Designing a nanobody against D,D-heptose 1,7-bisphosphate phosphatase

The target is D,D-heptose 1,7-bisphosphate phosphatase, a bacterial enzyme that helps make heptose sugars for the cell surface. All structures and binding effects described here come from computation, and none has been measured in a laboratory.

Target sequence: MWRTAKGGERLSEKKARPAVFLDRDGVINVDPVEFVTRPEELQLIPSSAEAIARFNAAGVPVIVCSNQSGVARGLYTMQTLEQISERLQQMLGEYGARIDAFYYCPHDDADNCDCRKPRPGLLLRAAQAHGIALERSVFVGDSWRDIVAGRAARVKTVLVLSGHVKPEMLDSAEIQQHPPDHVAPDLQGAAEWILHQVNSCE

Starting nanobody: EVQLVESGGGLVQAGGSLRLSCVASGINSNIRYMAWYRQPPGNERDWVATITRWGISYADSVKGRFTVSRDNAKNTLYLQMNSLEPEDTATYYCWDILRNIWGQGTLVTVSS

A model of the two together, with the target as the first chain:
């Protein structure tokens, strides 16, 4: 009997596990000028799919955390967003890769929600739902918002330059106050560093 | 505008050493935010080392054997490679992070 938890504090034979958290646009798929509004607009970054397959092979959960304010702006629905996610899974499957869960914030700034990055709400919800040790995890994004969100959740952060983000962002006030733990050209270029972080206790 | 030129590659026996150079040229060239990557034959580029204002970091496979340094007066980034192994065989590239510019690469071959 390896699980004898009582009320209040829980005891478990298995401790919380690390994960790789990913922004979607500019990390997994080519960053759109404005929004991906239909499944057929999605353009995969093939080297990102190869990196995700490596994370899958290492047994590390891969979880998407993405702002999708196009929903609040009426550009597409939550149902359309689900269809886009299903299309992404199909394209990744051609590379032997898979996303384990998707977390989206459908809000705009005016909604004053707790999940829109740079707020950490998506990371916190995913960690609670999947038993993730955030301090042993990595969040990869292409924007200062991703870095600030990851740091607020105490997740190690990687900034990739594969989105619309310009290299000059490294000198921005936001990044200077909240530096990323690693910088890479794209997700594939970060993969070895990421695996080192998430496997350091094994 | 800004150009990066790697040099110092070649054939070396296992256990040997090489020093790679990456010379940055052009107006406003700067070597404060730089990285080394390598591409083994038939494989993807792999991260080797990064130097920024926040510090220097190395891939596990090269820690203790490789050292990054720079000479600001010569605008040159170095990779000192010691205790070379056949698995280190690759084309080595330097990357200017701020400008997102890559060099053309220098081939390192480590024979057993």

Numbering is sequential along each chain, with no antibody scheme. The site lies mostly near the target's C-terminus, where a short strand, H182 to A184, is flanked by loops and helices. It offers nonpolar side chains such as L161, P167, L170, V183, P185 and W193, alongside polar ones such as D171, Q176 and H196. The starting nanobody is the initial working design, and each trial is made on, and compared with, the best design so far.

Trial 1 makes the substitution I97V in CDR3, where isoleucine rests against target V183. The change is computed to be unfavorable. The model finds no reliable placement for the variant, so its contacts are unknown, but the shorter valine may fill this nonpolar patch less well.

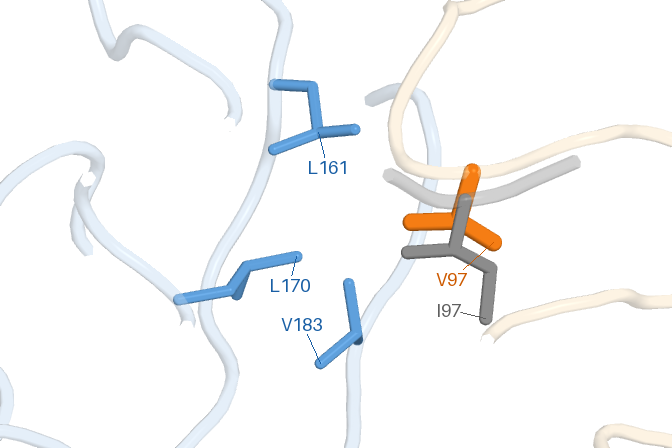
I97V is shown with the old side chain in gray, the new one in orange, and target L161, L170 and V183 in blue. Only one of the repeated predictions is pictured each time, with dashes for its possible hydrogen bonds; the description keeps to bonds found in a majority of the models.

Trial 2, L98I, alters the next CDR3 residue, which lies against target L170. The modelled interaction gets weaker, and no dependable binding geometry emerges. Since the two side chains are equal in size, the likely difficulty is shape: isoleucine branches closer to the backbone.

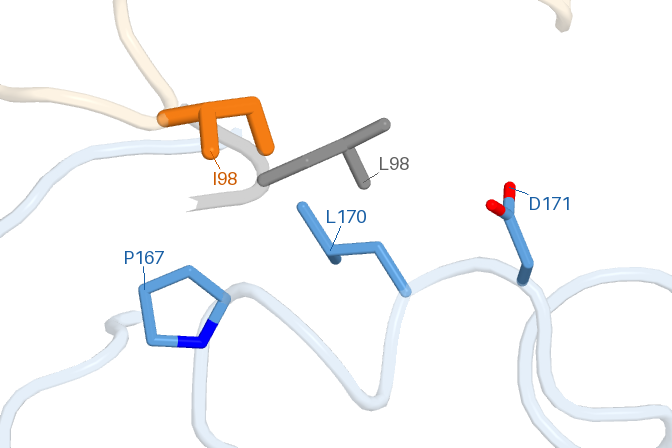
L98I is shown with target P167, L170 and D171.

Trial 3 combines T50Q and R53K in CDR2 with I97T. Binder T50 grazes target H182, while R53 leans on target Q176 and I97 on target V183. Predicted binding is about the same, and the working design stays. Q50 contacts target V183 and hydrogen bonds to its backbone, K53 hydrogen bonds to target Q176, and T97 makes only faint contacts. The new bonds may offset looser nonpolar packing.

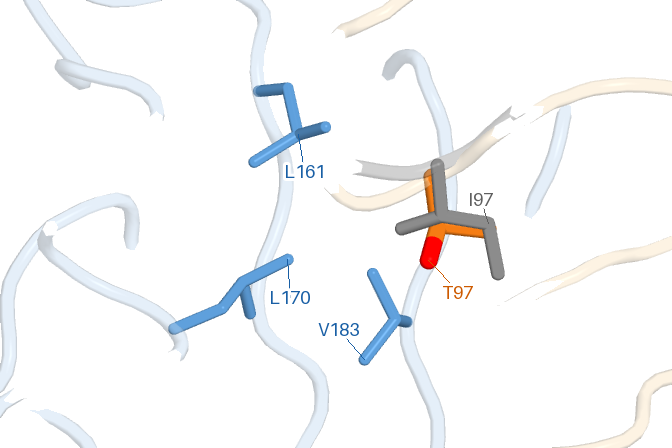
I97T is shown with target L161, L170 and V183.

Trial 4, R99D, reverses the charge of a CDR3 residue that only brushes target P167. This is predicted to destabilize the complex. No clear arrangement results, and so faint an original contact does not explain the loss.

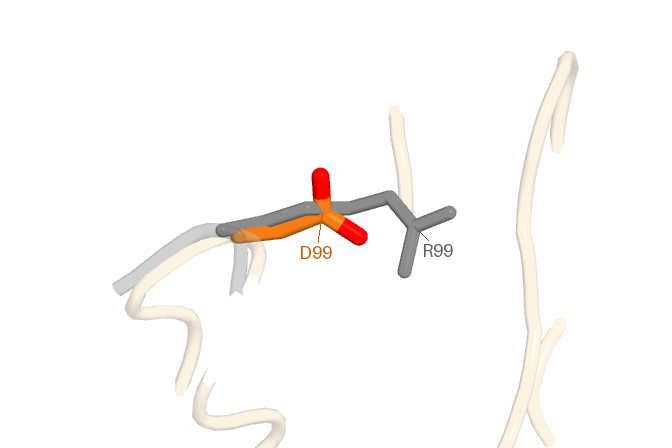
R99D is shown, with no target residue near enough to draw.

Trial 5, L98F, puts an aromatic ring in place of the leucine touching target L170. Expected affinity is essentially unchanged, and leucine is retained. Phenylalanine reaches both P167 and L170 on the target, suggesting that there is room for a ring but little to gain from it.

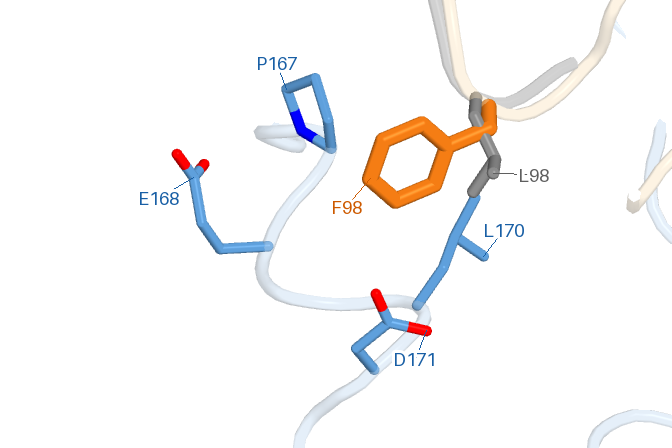
L98F is shown with target P167, E168, L170 and D171.

Trial 6 joins A59V in CDR2 to W95H and L98N in CDR3. Binder A59 just reaches target E192, W95 spreads across target L161, V183, A184 and P185, and L98 meets target L170. By the model, this variant is less likely to bind. It cannot be placed reliably. Making two nonpolar contacts more polar is a plausible cause, though no single substitution can be blamed.

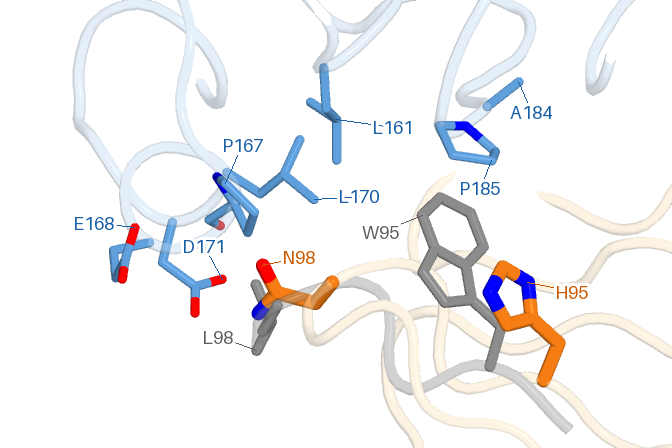
L98N and W95H are shown with target residues including L161, L170, A184 and P185.

Trial 7 makes Y33L in CDR1, where tyrosine lightly touches target D171. The substitution is expected to reduce affinity sharply, and it leaves no well-defined complex. That light contact does not account for so large an effect; perhaps the ring also supports the neighboring binder loops.

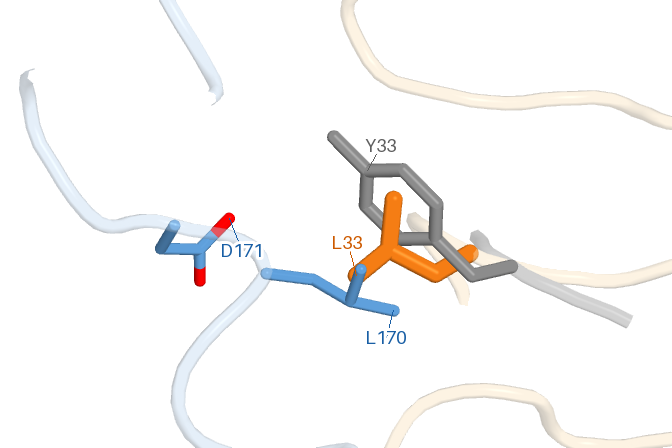
Y33L is shown with target L170 and D171.

Trial 8, R53L, replaces the CDR2 arginine lying against target Q176. It is predicted to stabilize the complex and enters the working design. Leucine has no persistent target contact, but binder Y33 gains a hydrogen bond to target Q176. The benefit may be indirect, with removal of the long, charged arginine letting the tyrosine approach.

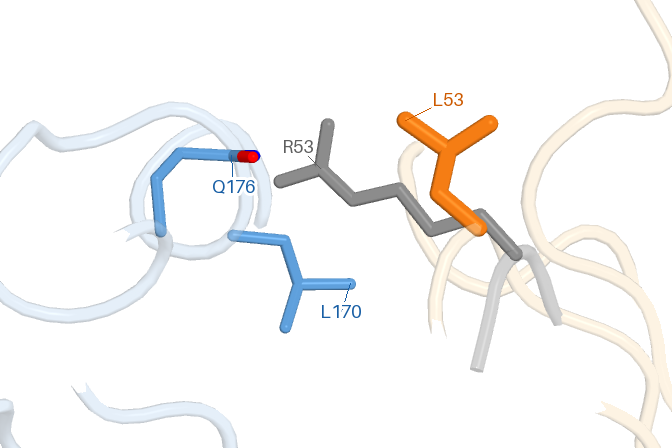
R53L is shown with target L170 and Q176.

Trial 9 brings together Y33V, I97S and R99T. Binder Y33 now contacts target L170 as well as bonding to Q176, I97 sits against target L170 and V183, and R99 skims target P167. The set is computed to be unfavorable. V33 contacts target V183, S97 keeps only glancing contacts, and T99 has no lasting partner. A new hydrogen bond from the backbone of binder W47 to target E192 apparently cannot make up for the lost tyrosine and isoleucine interactions.

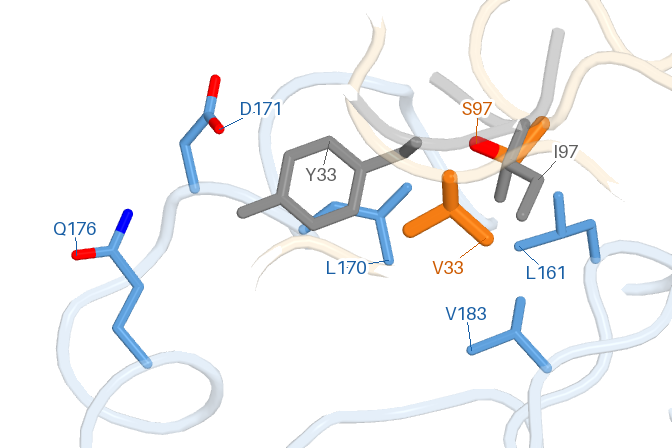
I97S and Y33V are shown with target L161, L170, D171, Q176 and V183.

Trial 10 makes Y33V alone, again replacing the partner of target L170 and Q176. The modelled interaction gets much weaker, with no trustworthy placement. Both leucine and valine fare poorly here, which suggests a need for tyrosine's ring, its hydroxyl or both. The accompanying substitutions in trial 9 seem to soften the loss.

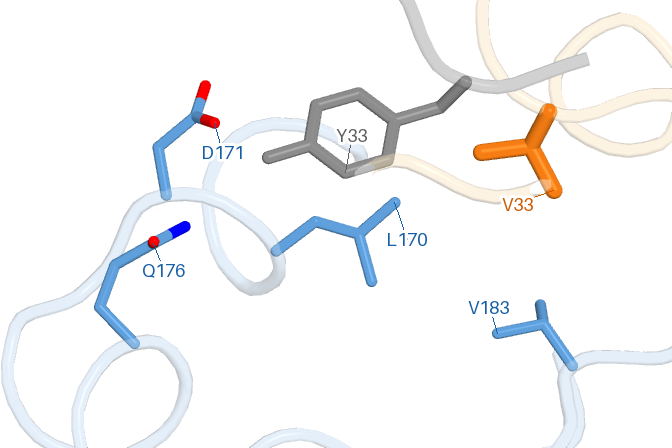
Y33V is shown with target L170, D171, Q176 and V183.

Trial 11 combines R32K in CDR1 with W95L and L98P. Binder R32 forms a salt bridge with target D171, W95 covers the patch around target A184, and L98 touches target L170. The computed effect is roughly neutral, and the set is not kept. K32 preserves the salt bridge, L95 holds only target P185, and P98 meets target P167 and L170. Binder I97 trades target L170 for A184, while framework Y37 and W102 lose target P185. The interface seems to settle differently, with gains balancing losses.

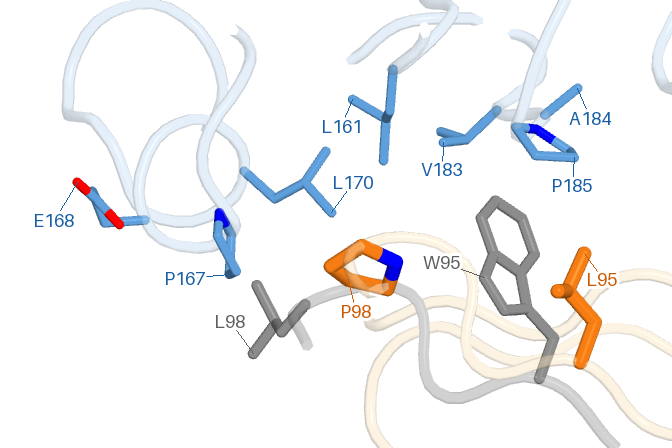
L98P and W95L are shown with target residues including P167, L170, A184 and P185.

Trial 12, N100G, removes a CDR3 side chain in marginal contact with target L161 and P167. It is predicted to destabilize the complex greatly, and no settled geometry is found. The contacts do not explain this, although glycine's flexibility could make the loop harder to hold in its binding shape.

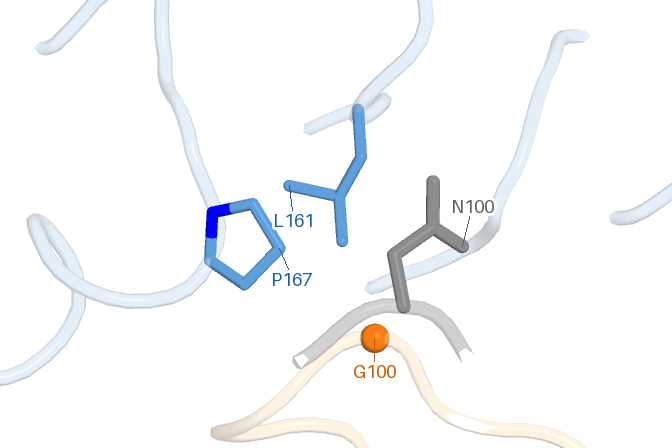
N100G is shown with target L161 and P167.

Trial 13 makes R32H at the salt bridge to target D171. The variant is far less likely to bind, by the model, which gives it no definite position on the target. Histidine is shorter than arginine or lysine and mostly uncharged at neutral pH, so it probably cannot maintain the ion pair.

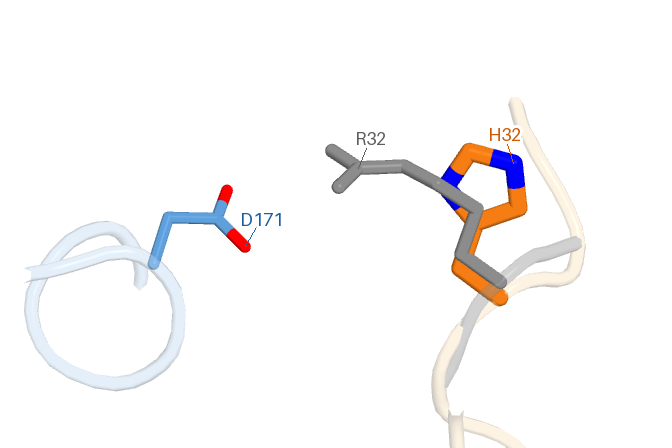
R32H is shown with target D171.

Trial 14 isolates W95L, replacing the ring that spans target L161, V183, A184 and P185. This is computed to be strongly unfavorable, and no credible complex is obtained. Leucine probably covers too little of this broad surface. Its tolerance in trial 11 appears to depend on R32K, L98P or both, a reminder that substitutions need not add independently.

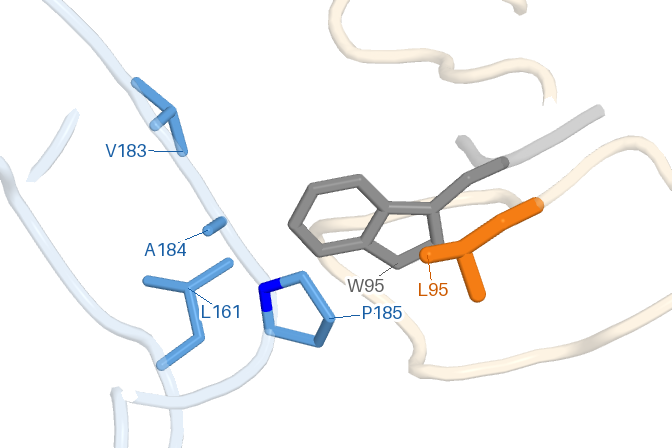
W95L is shown with target L161, V183, A184 and P185.

Trial 15, T52L, changes a CDR2 threonine with no consistent target contact. It is expected to enhance affinity and is carried forward. L52 reaches target V183 and binder N100 settles against target L161, although W54 loses target I175 and L98 loses target L170. Binder D46 is also no longer near the like charge of target E192. The likeliest benefit is that the longer, nonpolar leucine buries more of the target strand.

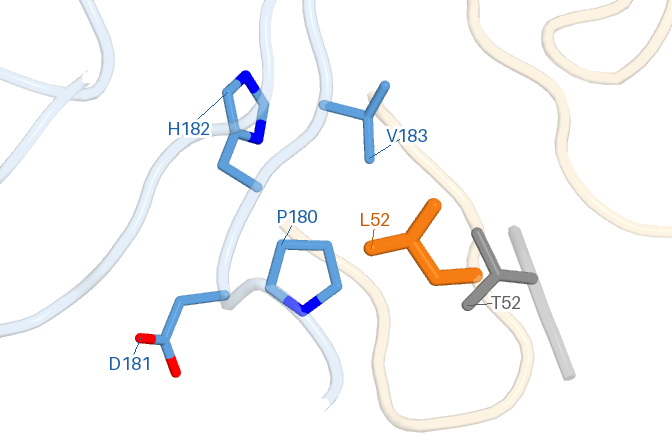
T52L is shown with target P180, D181, H182 and V183.

Trial 16 makes L53S and S57E in CDR2, together with N100Q. Binder L53 grazes target Q176, S57 brushes target H182 and W193, and N100 rests on target L161 and P167. The modelled interaction gets stronger, and all three join the working design. S53 hydrogen bonds to target Q176 and E57 to target W193, while Q100 keeps target P167. Binder W54 regains target I175 and L98 meets target P167, but Y37 loses target P185 and G189, and D46 is again near target E192. The added hydrogen bonds may outweigh these costs, though the credit cannot be divided.

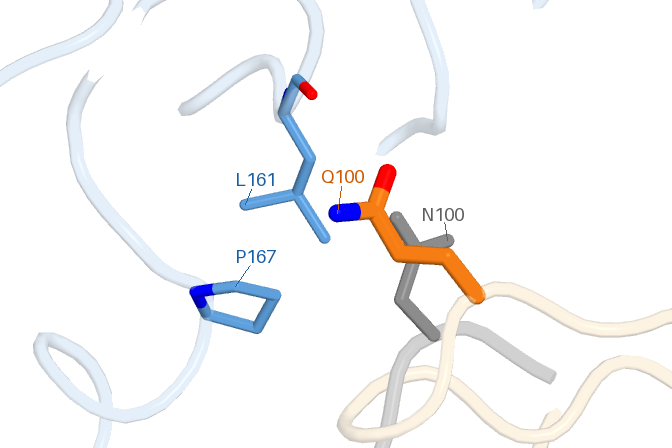
N100Q is shown with target L161 and P167.

Trial 17 combines S53L, I97L and L98H. Binder S53 bonds to target Q176, I97 loosely borders target L161, P167, L170 and V183, and L98 lies on target P167. A large reduction in affinity is expected, so the working design stands. L53 touches target Q176 without a hydrogen bond, and L97 contacts target L161 and V183. H98 contacts target P167 and bonds to its backbone, while Q100 loses that proline. The lost interactions may contribute, but leucine at 53 serves well in earlier designs, and the contacts do not explain the size of the drop.

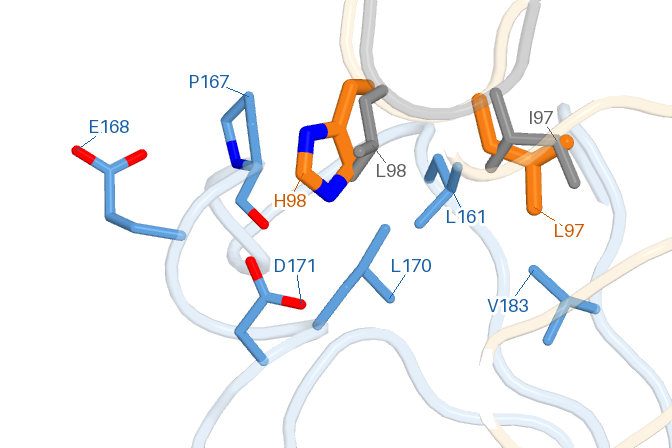
L98H and I97L are shown with target residues including L161, P167, L170 and V183.

The best design overall comes from trial 16 and differs from the start by T52L, R53S, S57E and N100Q. It is predicted to bind far better than the starting nanobody, and the model is confident of its interface.

Final sequence: EVQLVESGGGLVQAGGSLRLSCVASGINSNIRYMAWYRQPPGNERDWVATILSWGIEYADSVKGRFTVSRDNAKNTLYLQMNSLEPEDTATYYCWDILRQIWGQGTLVTVSS

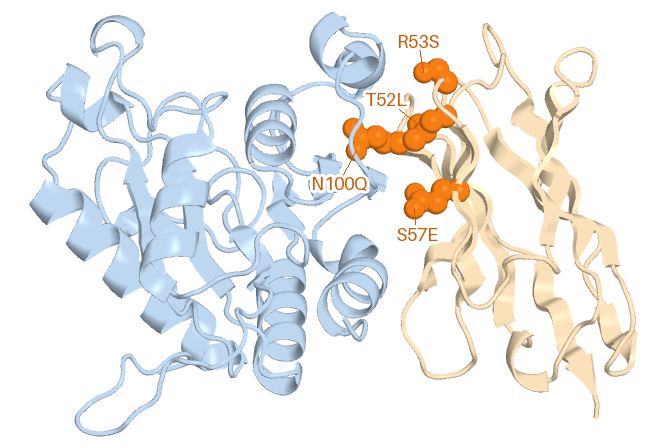
The final complex is shown with the target in pale blue, the binder in pale orange, and side chains that differ from the start as orange spheres.

The predictions favor a binder that covers this target's nonpolar surface with substantial side chains. Binder W95 lies over target L161, A184 and P185, L52 covers target V183, and W54 meets target I175, P179 and P180. The framework takes part too, with W47 on target H182 and W193, and W102 on target P185. Binder L98 and Q100 both rest on target P167.

Around this core, the predictions favor matched polar partners: a long, positive side chain at 32 for target D171, and tyrosine at 33, which in the final complex contacts target L170 and hydrogen bonds to target D171. Binder S53 and E57, favored as a set with Q100, bond to target Q176 and W193 respectively, and binder D60 bonds to target H196. The roles of binder W47, W54, D60 and W102 rest on modelled contacts alone, since none is varied.

The changes to avoid, by the model, are aliphatic replacements for binder Y33, histidine at 32, shrinking W95 or I97 on its own, isoleucine at 98, aspartate at 99 and glycine at 100.